Side-chain replacements in a nanobody against a putative gamma-glutamylcyclotransferase

The target is a bacterial protein annotated as a putative gamma-glutamylcyclotransferase. The site is largely a hydrophobic strand surface, bordered by a helix and charged loop residues. Every structure and binding outcome here is a computational prediction, and none comes from an assay.

Target sequence: MSTSAAFSVSFFEEDGIWAVHPEGASLSLSEVLHGDAVFVSGKLMDPTFAYKVTGRYVPFAAAIAKGFARGERGSGKKKMPILERKRGGIVLGVLLLDVSENDLQKLDAFEQVPELRERVSIRVTVGARERPAYTFLLKR

Starting nanobody: QVQLQESGGGLVQAGGSLRLSCAASGNVYSMIIMGWYRQAPGKEREFVAAIYMFGEIIYADSVKGRFTISRDNAKNTVYLQMNSLKPEDTAVYYCASIDNDYWGQGTQVTVSS

Computed backbone of the complex, before any changes:
């Protein structure tokens, strides 16, 4: 991995969860399952890019959003990936963990909330567990 | 831009094995999730397996225990070892850089009874 920060992994074997975090900043299982979290499926899955948006290395884990599909809006160089509801669909992504209110403000700005998108709560799968998480959908 | 090239497909008898490869070239730095989907005639494309850059692996229920995904970062290559193949596994298999929405052209896998 070619990042500028040292990362470690905490493995919660019973739950099948691999939480990736900055060295020395591990999370408890309770923080992984119950803390504020954001599901992302685009550029924000890259830890370096997420750092550029939030100003810190946000911990994360692999996650799935069931009932969704990746889509696009626009054409050519103006194509924009979007997350759409779709019965029976799955989207593989990343769950950003230990998300602060400051982080949410910066993520909202990047996603152009409220002008383009809205931040909503959905259910995600992390390892063998399900939990709520925020994500960003185009406004209806 | 990433280009994905699949190989390893073919005809195999039920119970047999195949190993698919997917070589990535171009700007491969940010391929967070690599994986395999498949599409049988008349059906929608379905998820098979994925591997994250951090090592976590996800399988579709229909292939758990029979298929193994792996990743060789030095070669920028993702593999799908398919064992105990069934006629129901017959499909075109597509390699994908899931986070970038890049897809290979597909490789045919045909499992005869």
């Amino acid at each position: 991995m070619s990042t500028s920060a040292a990362f470690s992994v905490s493995f919660f074997e019973e739950d099948g969860i691999w939480a990736v975090h900055p060295e020395g900043a591990s999370l408890s299982l309770s923080e992984v399952l119950h803390g504020d979290a954001v599901f992302v499926s685009g550029k924000l899955m890259d830890p370096t890019f997420a750092y550029k948006v939030t100003g810190r290395y946000v911990p994360f884990a692999a996650a799935i959003a069931k009932g969704f599909a990746r889509g696009e809006r626009g054409s050519g160089k103006k194509k924009m990936p979007i997350l759409e509801r779709k019965r029976g669909g799955i989207v593989l992504g990343v769950l950003l963990l230990d998300v602060s209110e400051n982080d949410l403000q910066k993520l909202d700005a990047f996603e152009q909330v409220p002008e383009l998108r809205e931040r909503v709560s959905i259910r995600v799968t992390v390892g063998a567990r399900e939990r709520p998480a925020y994500t960003f959908l185009l406004k209806r | 831009q990433v280009q994905l090239q699949e190989s390893g497909g073919g005809l195999v008898q039920a119970g047999g094995s195949l190993r698919l490869s997917c070589a990535a070239s171009g700007n491969v730095y940010s391929m967070i999730i690599m994986g395999w989907y498949r599409q049988a005639p008349g059906k929608e494309r379905e998820f098979v397996a994925a591997i994250y850059m951090f090592g976590e692996i996800i399988y579709a229920d229909s292939v758990k225990g029979r298929f193994t995904i792996s990743r060789d970062n030095a070669k920028n290559t993702v593999y799908l070892q398919m064992n105990s193949l069934k006629p129901e596994d017959t499909a075109v298999y597509y390699c994908a850089s899931i986070d970038n929405d890049y897809w290979g052209q597909g490789t045919q896998v045909t499992v005869s009874s």

Numbering is sequential along each chain, with no antibody scheme. Replacements are always in the binder, and each variant is built on and compared with the baseline, the best design so far.

1. S30V + F54L + D99N. Binder S30 grazes target D46, F54 packs against target M1, V20 and F60, and D99 rests on target M45. The variant scores far below the baseline. No reliable pose emerges, so blaming the loss of the F54 ring is only a guess.

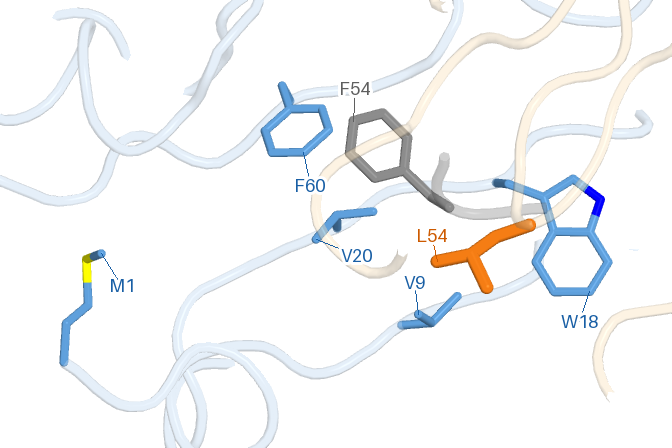
F54L near target M1, W18, V20 and F60, with the old side chain gray, the new one orange and target residues blue. Dashes in these pictures mark polar contacts in a single prediction; a bond that most other predictions lack is treated as absent in the text.

2. Y52N + I58L + D99I. Y52 lies on target A62, G93 and V94 and hydrogen-bonds to the backbone of A63 and G93. I58 touches target I64 and L92, and D99 touches M45. Predicted binding is much weaker. The nanobody docks differently, with N52 and L58 making only glancing contact and I99 on target V94. Asparagine is probably too short to replace the tyrosine.

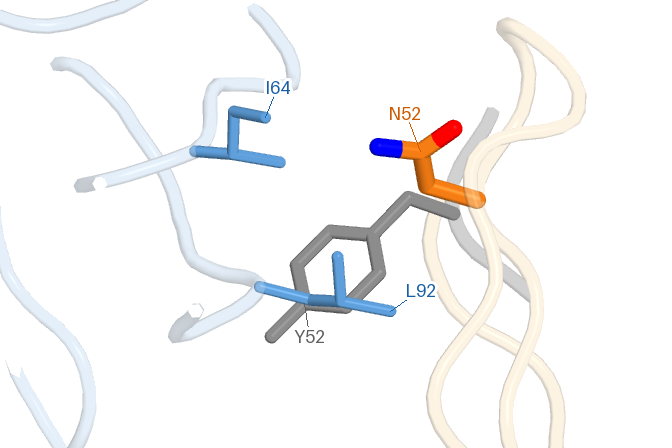
Y52N near target I64 and L92, with the old binder laid onto the new pose.

3. M53F + D99H. M53 brushes target M1, and D99 sits on target M45. This is a predicted loss. F53 gains nothing, while H99 keeps M45, adds target G42 and makes a backbone hydrogen bond to target R70. Binder F47 loses target I90, which may outweigh those additions.

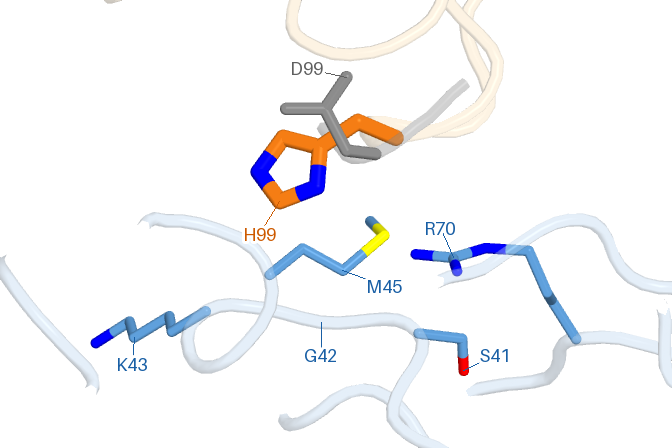
D99H beside target G42, M45 and R70.

4. I33N + Y52N + I98Y + D99Y. I33 touches target M45 and L92, Y52 holds the target backbone, I98 touches L92 and D99 touches M45. The predicted effect is strongly negative. The pose shifts, and the new tyrosines reach target M45, D46 and R70, but N33 loses M45 and N52 retains only A62. The missing position 52 hydrogen bonds are again a suspect.

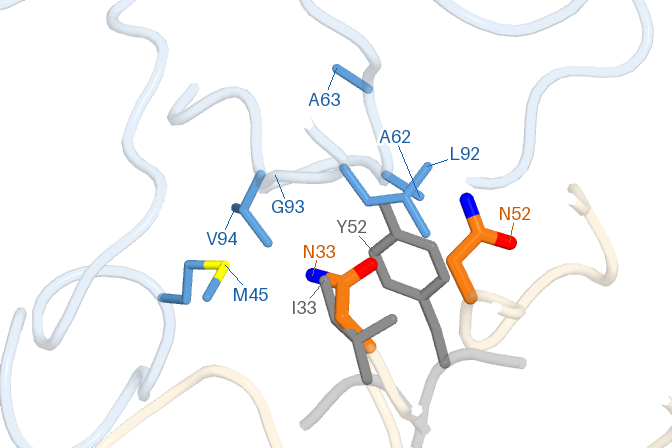
Y52N and I33N with target M45, A62, A63, L92 and G93.

5. I32Y + F54R + D101H. I32 packs against target M45 and D46, F54 against M1, V20 and F60, and D101 lies near the like-charged target E72. A large predicted loss follows, with no dependable pose. Arginine plausibly suits the greasy surroundings of position 54 poorly.

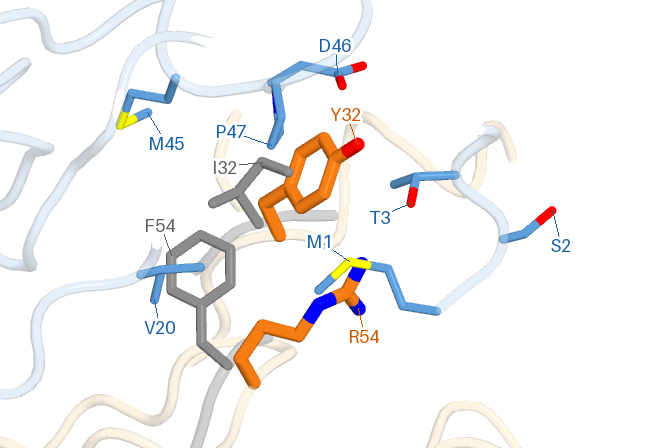
F54R and I32Y laid onto the earlier pose, near target V20, M45 and D46.

6. S30V + I32H + I58V + D101Y. S30 skims target D46, I32 covers M45 and D46, I58 meets I64 and L92, and D101 is close to E72. The set is predicted to destabilize the complex greatly. V30 makes no steady contact, V58 keeps both partners, and Y101 reaches target R70 and P81. H32 loses target M45, a possible cause.

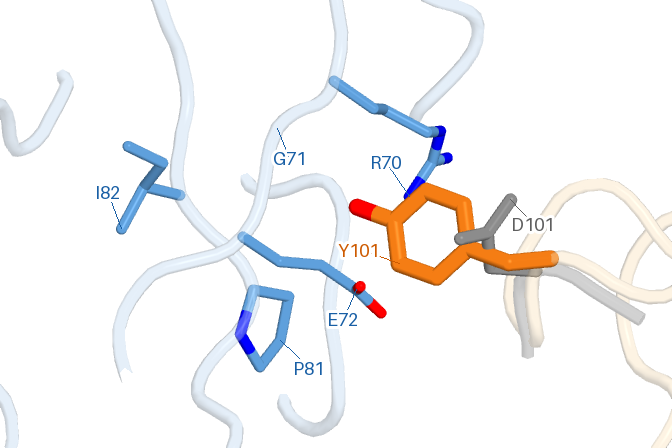
D101Y near target R70, E72 and P81.

7. I32S + Y52W. I32 contacts target M45 and D46, while Y52 bonds to the target backbone at A63 and G93. Predicted binding is far weaker. S32 loses steady contact altogether. W52 packs against target A62, L92 and G93 and keeps the G93 bond, but not the one to A63. Either change could be responsible.

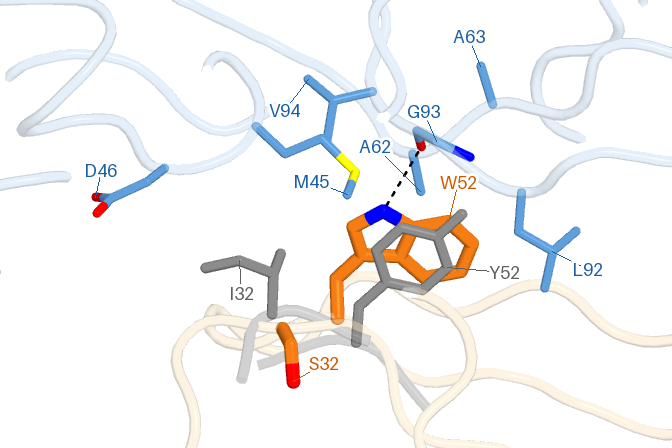
Y52W and I32S with target M45, D46, A63, L92 and G93.

8. Y29S + E56A. Y29 has no steady partner, and E56 lies against target W18 and A62. The variant scores above the baseline and replaces it. S29 stays clear of the target, A56 keeps W18, and binder F54 picks up A62. Taking a carboxylate off a hydrophobic surface may help, though Y29S could contribute.

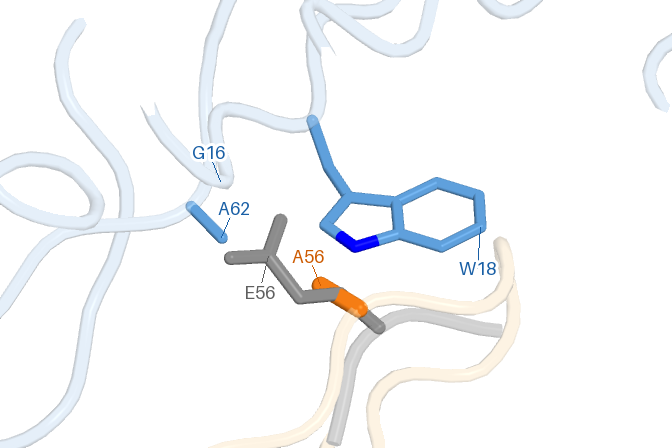
E56A beside target W18 and A62.

9. A56L + I98T. A56 touches target W18, and I98 touches target L92. The predicted effect is about neutral, so the baseline stays. L56 spreads over target W18, V20 and A62, but T98 only grazes R70, and binder I58 trades L92 for A62. Extra packing at one spot may offset the loss around L92.

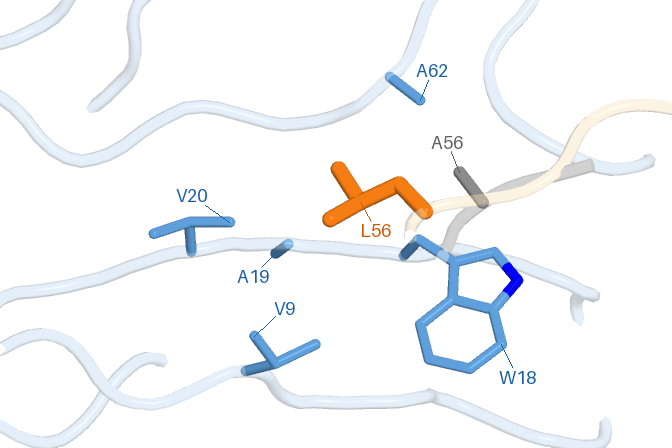
A56L with target W18, V20 and A62.

10. F54M + A56W + I57W. F54 sits on target V20, F60 and A62, A56 touches W18, and I57 just reaches W18. The result is a large predicted loss. W56 covers target W18, V20, F60, A61 and A62, and W57 packs against W18, but M54 makes only faint contacts. Added bulk nearby apparently cannot substitute for a seated F54.

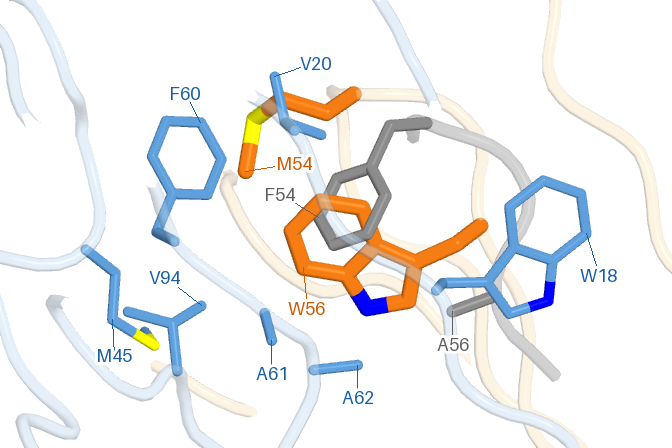
F54M and A56W among target W18, V20, F60 and A62.

11. S29Q + I33V + D99N. S29 has no steady contact, I33 touches target M45 and L92, and D99 touches M45. Predicted binding is stronger, making this the baseline. Q29 brushes target S2, V33 only skims M45, N99 keeps M45, and binder A50 gains L92. Neutralizing position 99 may suit the methionine, but D99N was also in variant 1, so it guarantees nothing.

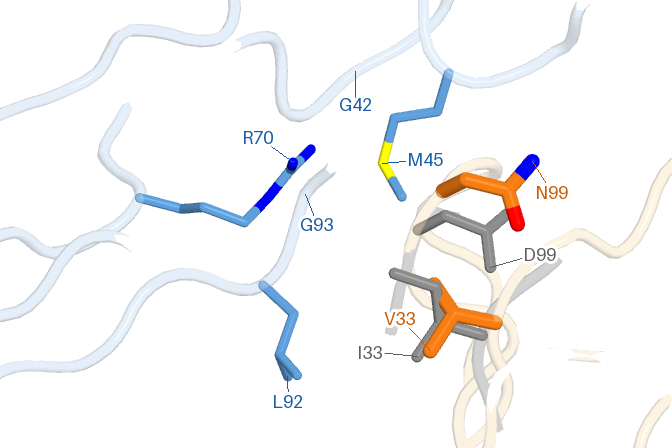
D99N and I33V near target M45, R70 and L92.

12. M31V + I32R + N99S + D101L. M31 grazes target M1, I32 now covers M1, M45 and D46, N99 touches M45, and D101 remains near E72. This variant scores below the baseline. V31 loses contact, R32 forms a salt bridge with target D46, S99 makes a backbone hydrogen bond to R70, and L101 packs against R70. The polar gains probably fail to repay the packing lost on M45.

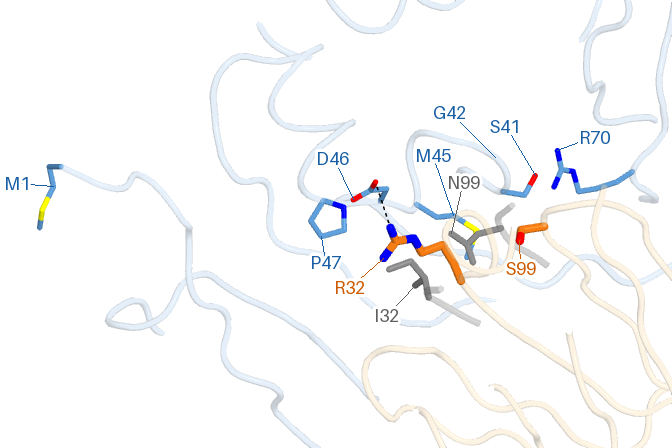
I32R and N99S with target M45, D46 and R70.

13. I32L + Y52Q + G55P + N99R. I32 contacts target M1, M45 and D46, Y52 bonds to A63 and G93, G55 skims W18, and N99 touches M45. The predicted effect is heavily negative, and the pose is too uncertain to read. Losing the tyrosine or forcing proline into the CDR2 turn could each explain it.

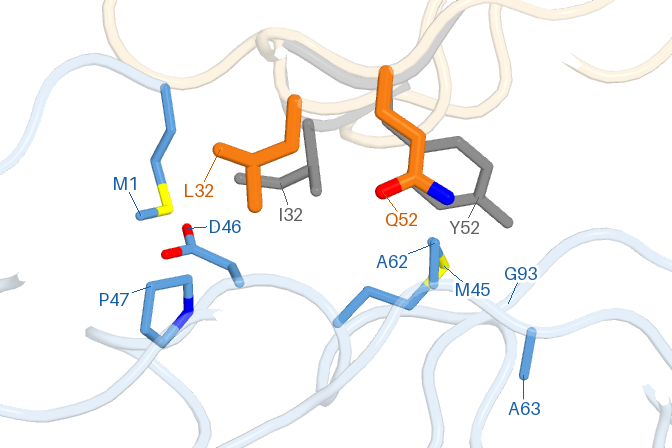
Y52Q and I32L laid onto the earlier pose, near target M45, D46, A63 and G93.

14. M34K + M53N + I58V + D101G. Neither methionine has a steady target contact, I58 touches target I64 and L92, and D101 is near target E72. This combination is predicted to stabilize the complex and becomes the baseline. V58 keeps L92, while K34, N53 and G101 have no steady partners. Relief of repulsion from E72 is plausible but unproven, since other replacements of D101 came in losing variants.

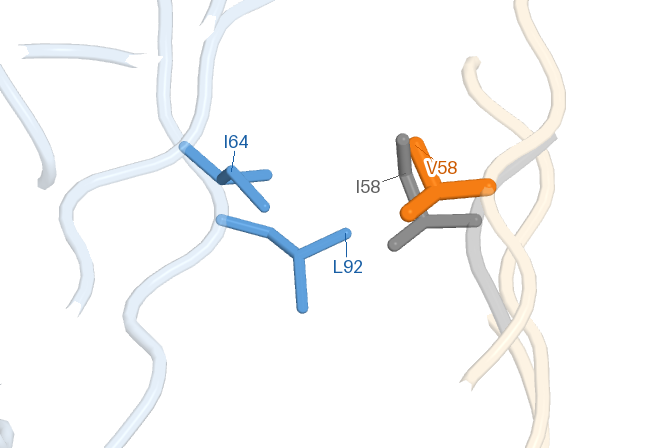
I58V beside target I64 and L92.

15. I32V + F54W + G55L + A56Y. I32 rests on target M45 and D46, F54 on W18, V20, F60 and A62, G55 grazes W18, and A56 packs against it. The variant scores far below the baseline. V32 keeps its partners, W54 trades target W18 for V94, L55 loses contact, and Y56 touches W18 and A62. Binder Y52 loses target L92. The contacts explain little, though CDR2 may be crowded or strained.

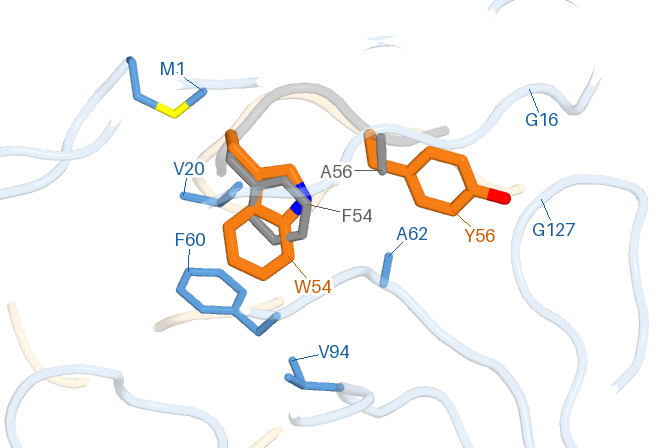
F54W and A56Y near target V20, F60, A62 and V94.

16. A50V + Y52F + N99S. A50 lightly touches target L92, Y52 packs against A62, L92 and G93 while bonding to the target backbone, and N99 touches M45. Predicted binding is much weaker. V50 packs against L92, S99 barely reaches M45, and binder F54 and I98 lose target W18 and L92, respectively. F52 still packs but makes neither hydrogen bond, suggesting that the hydroxyl matters.

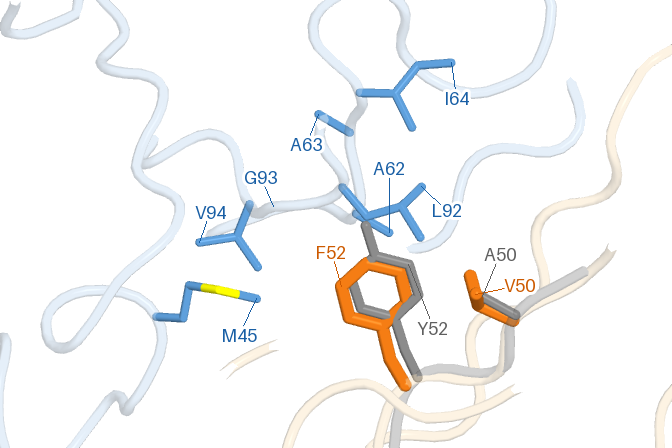
Y52F and A50V with target A62, A63, L92 and G93.

The best design is variant 14, which carries Y29Q + I33V + M34K + M53N + E56A + I58V + D99N + D101G. It scores far above the start, with a confidently predicted interface.

Final nanobody: QVQLQESGGGLVQAGGSLRLSCAASGNVQSMIVKGWYRQAPGKEREFVAAIYNFGAIVYADSVKGRFTISRDNAKNTVYLQMNSLKPEDTAVYYCASINNGYWGQGTQVTVSS

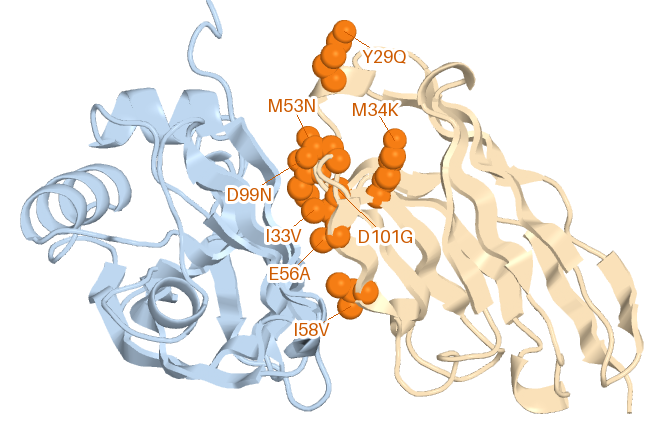
The final complex, with the target pale blue, the binder pale orange and side chains that differ from the start as orange spheres.

No replacement was tested alone, so the lessons are inferences. The predictions favor binder Y52 for its ring and its hydrogen bonds to the backbone of target A63 and G93, F54 against target W18, V20, F60 and A62, and I32 on target M45 and D46. Every variant that alters one of these three is a predicted loss.

Around that core, they favor hydrophobic side chains at binder 33, 47, 58 and 98 to cover target L92, and framework E44 pairs with target K86. They lean toward uncharged residues at the edges: alanine at 56 by target W18, asparagine at 99 on M45, and glycine at 101 in place of an acid near E72. Avoid crowding CDR2 or giving up core packing for peripheral polar contacts.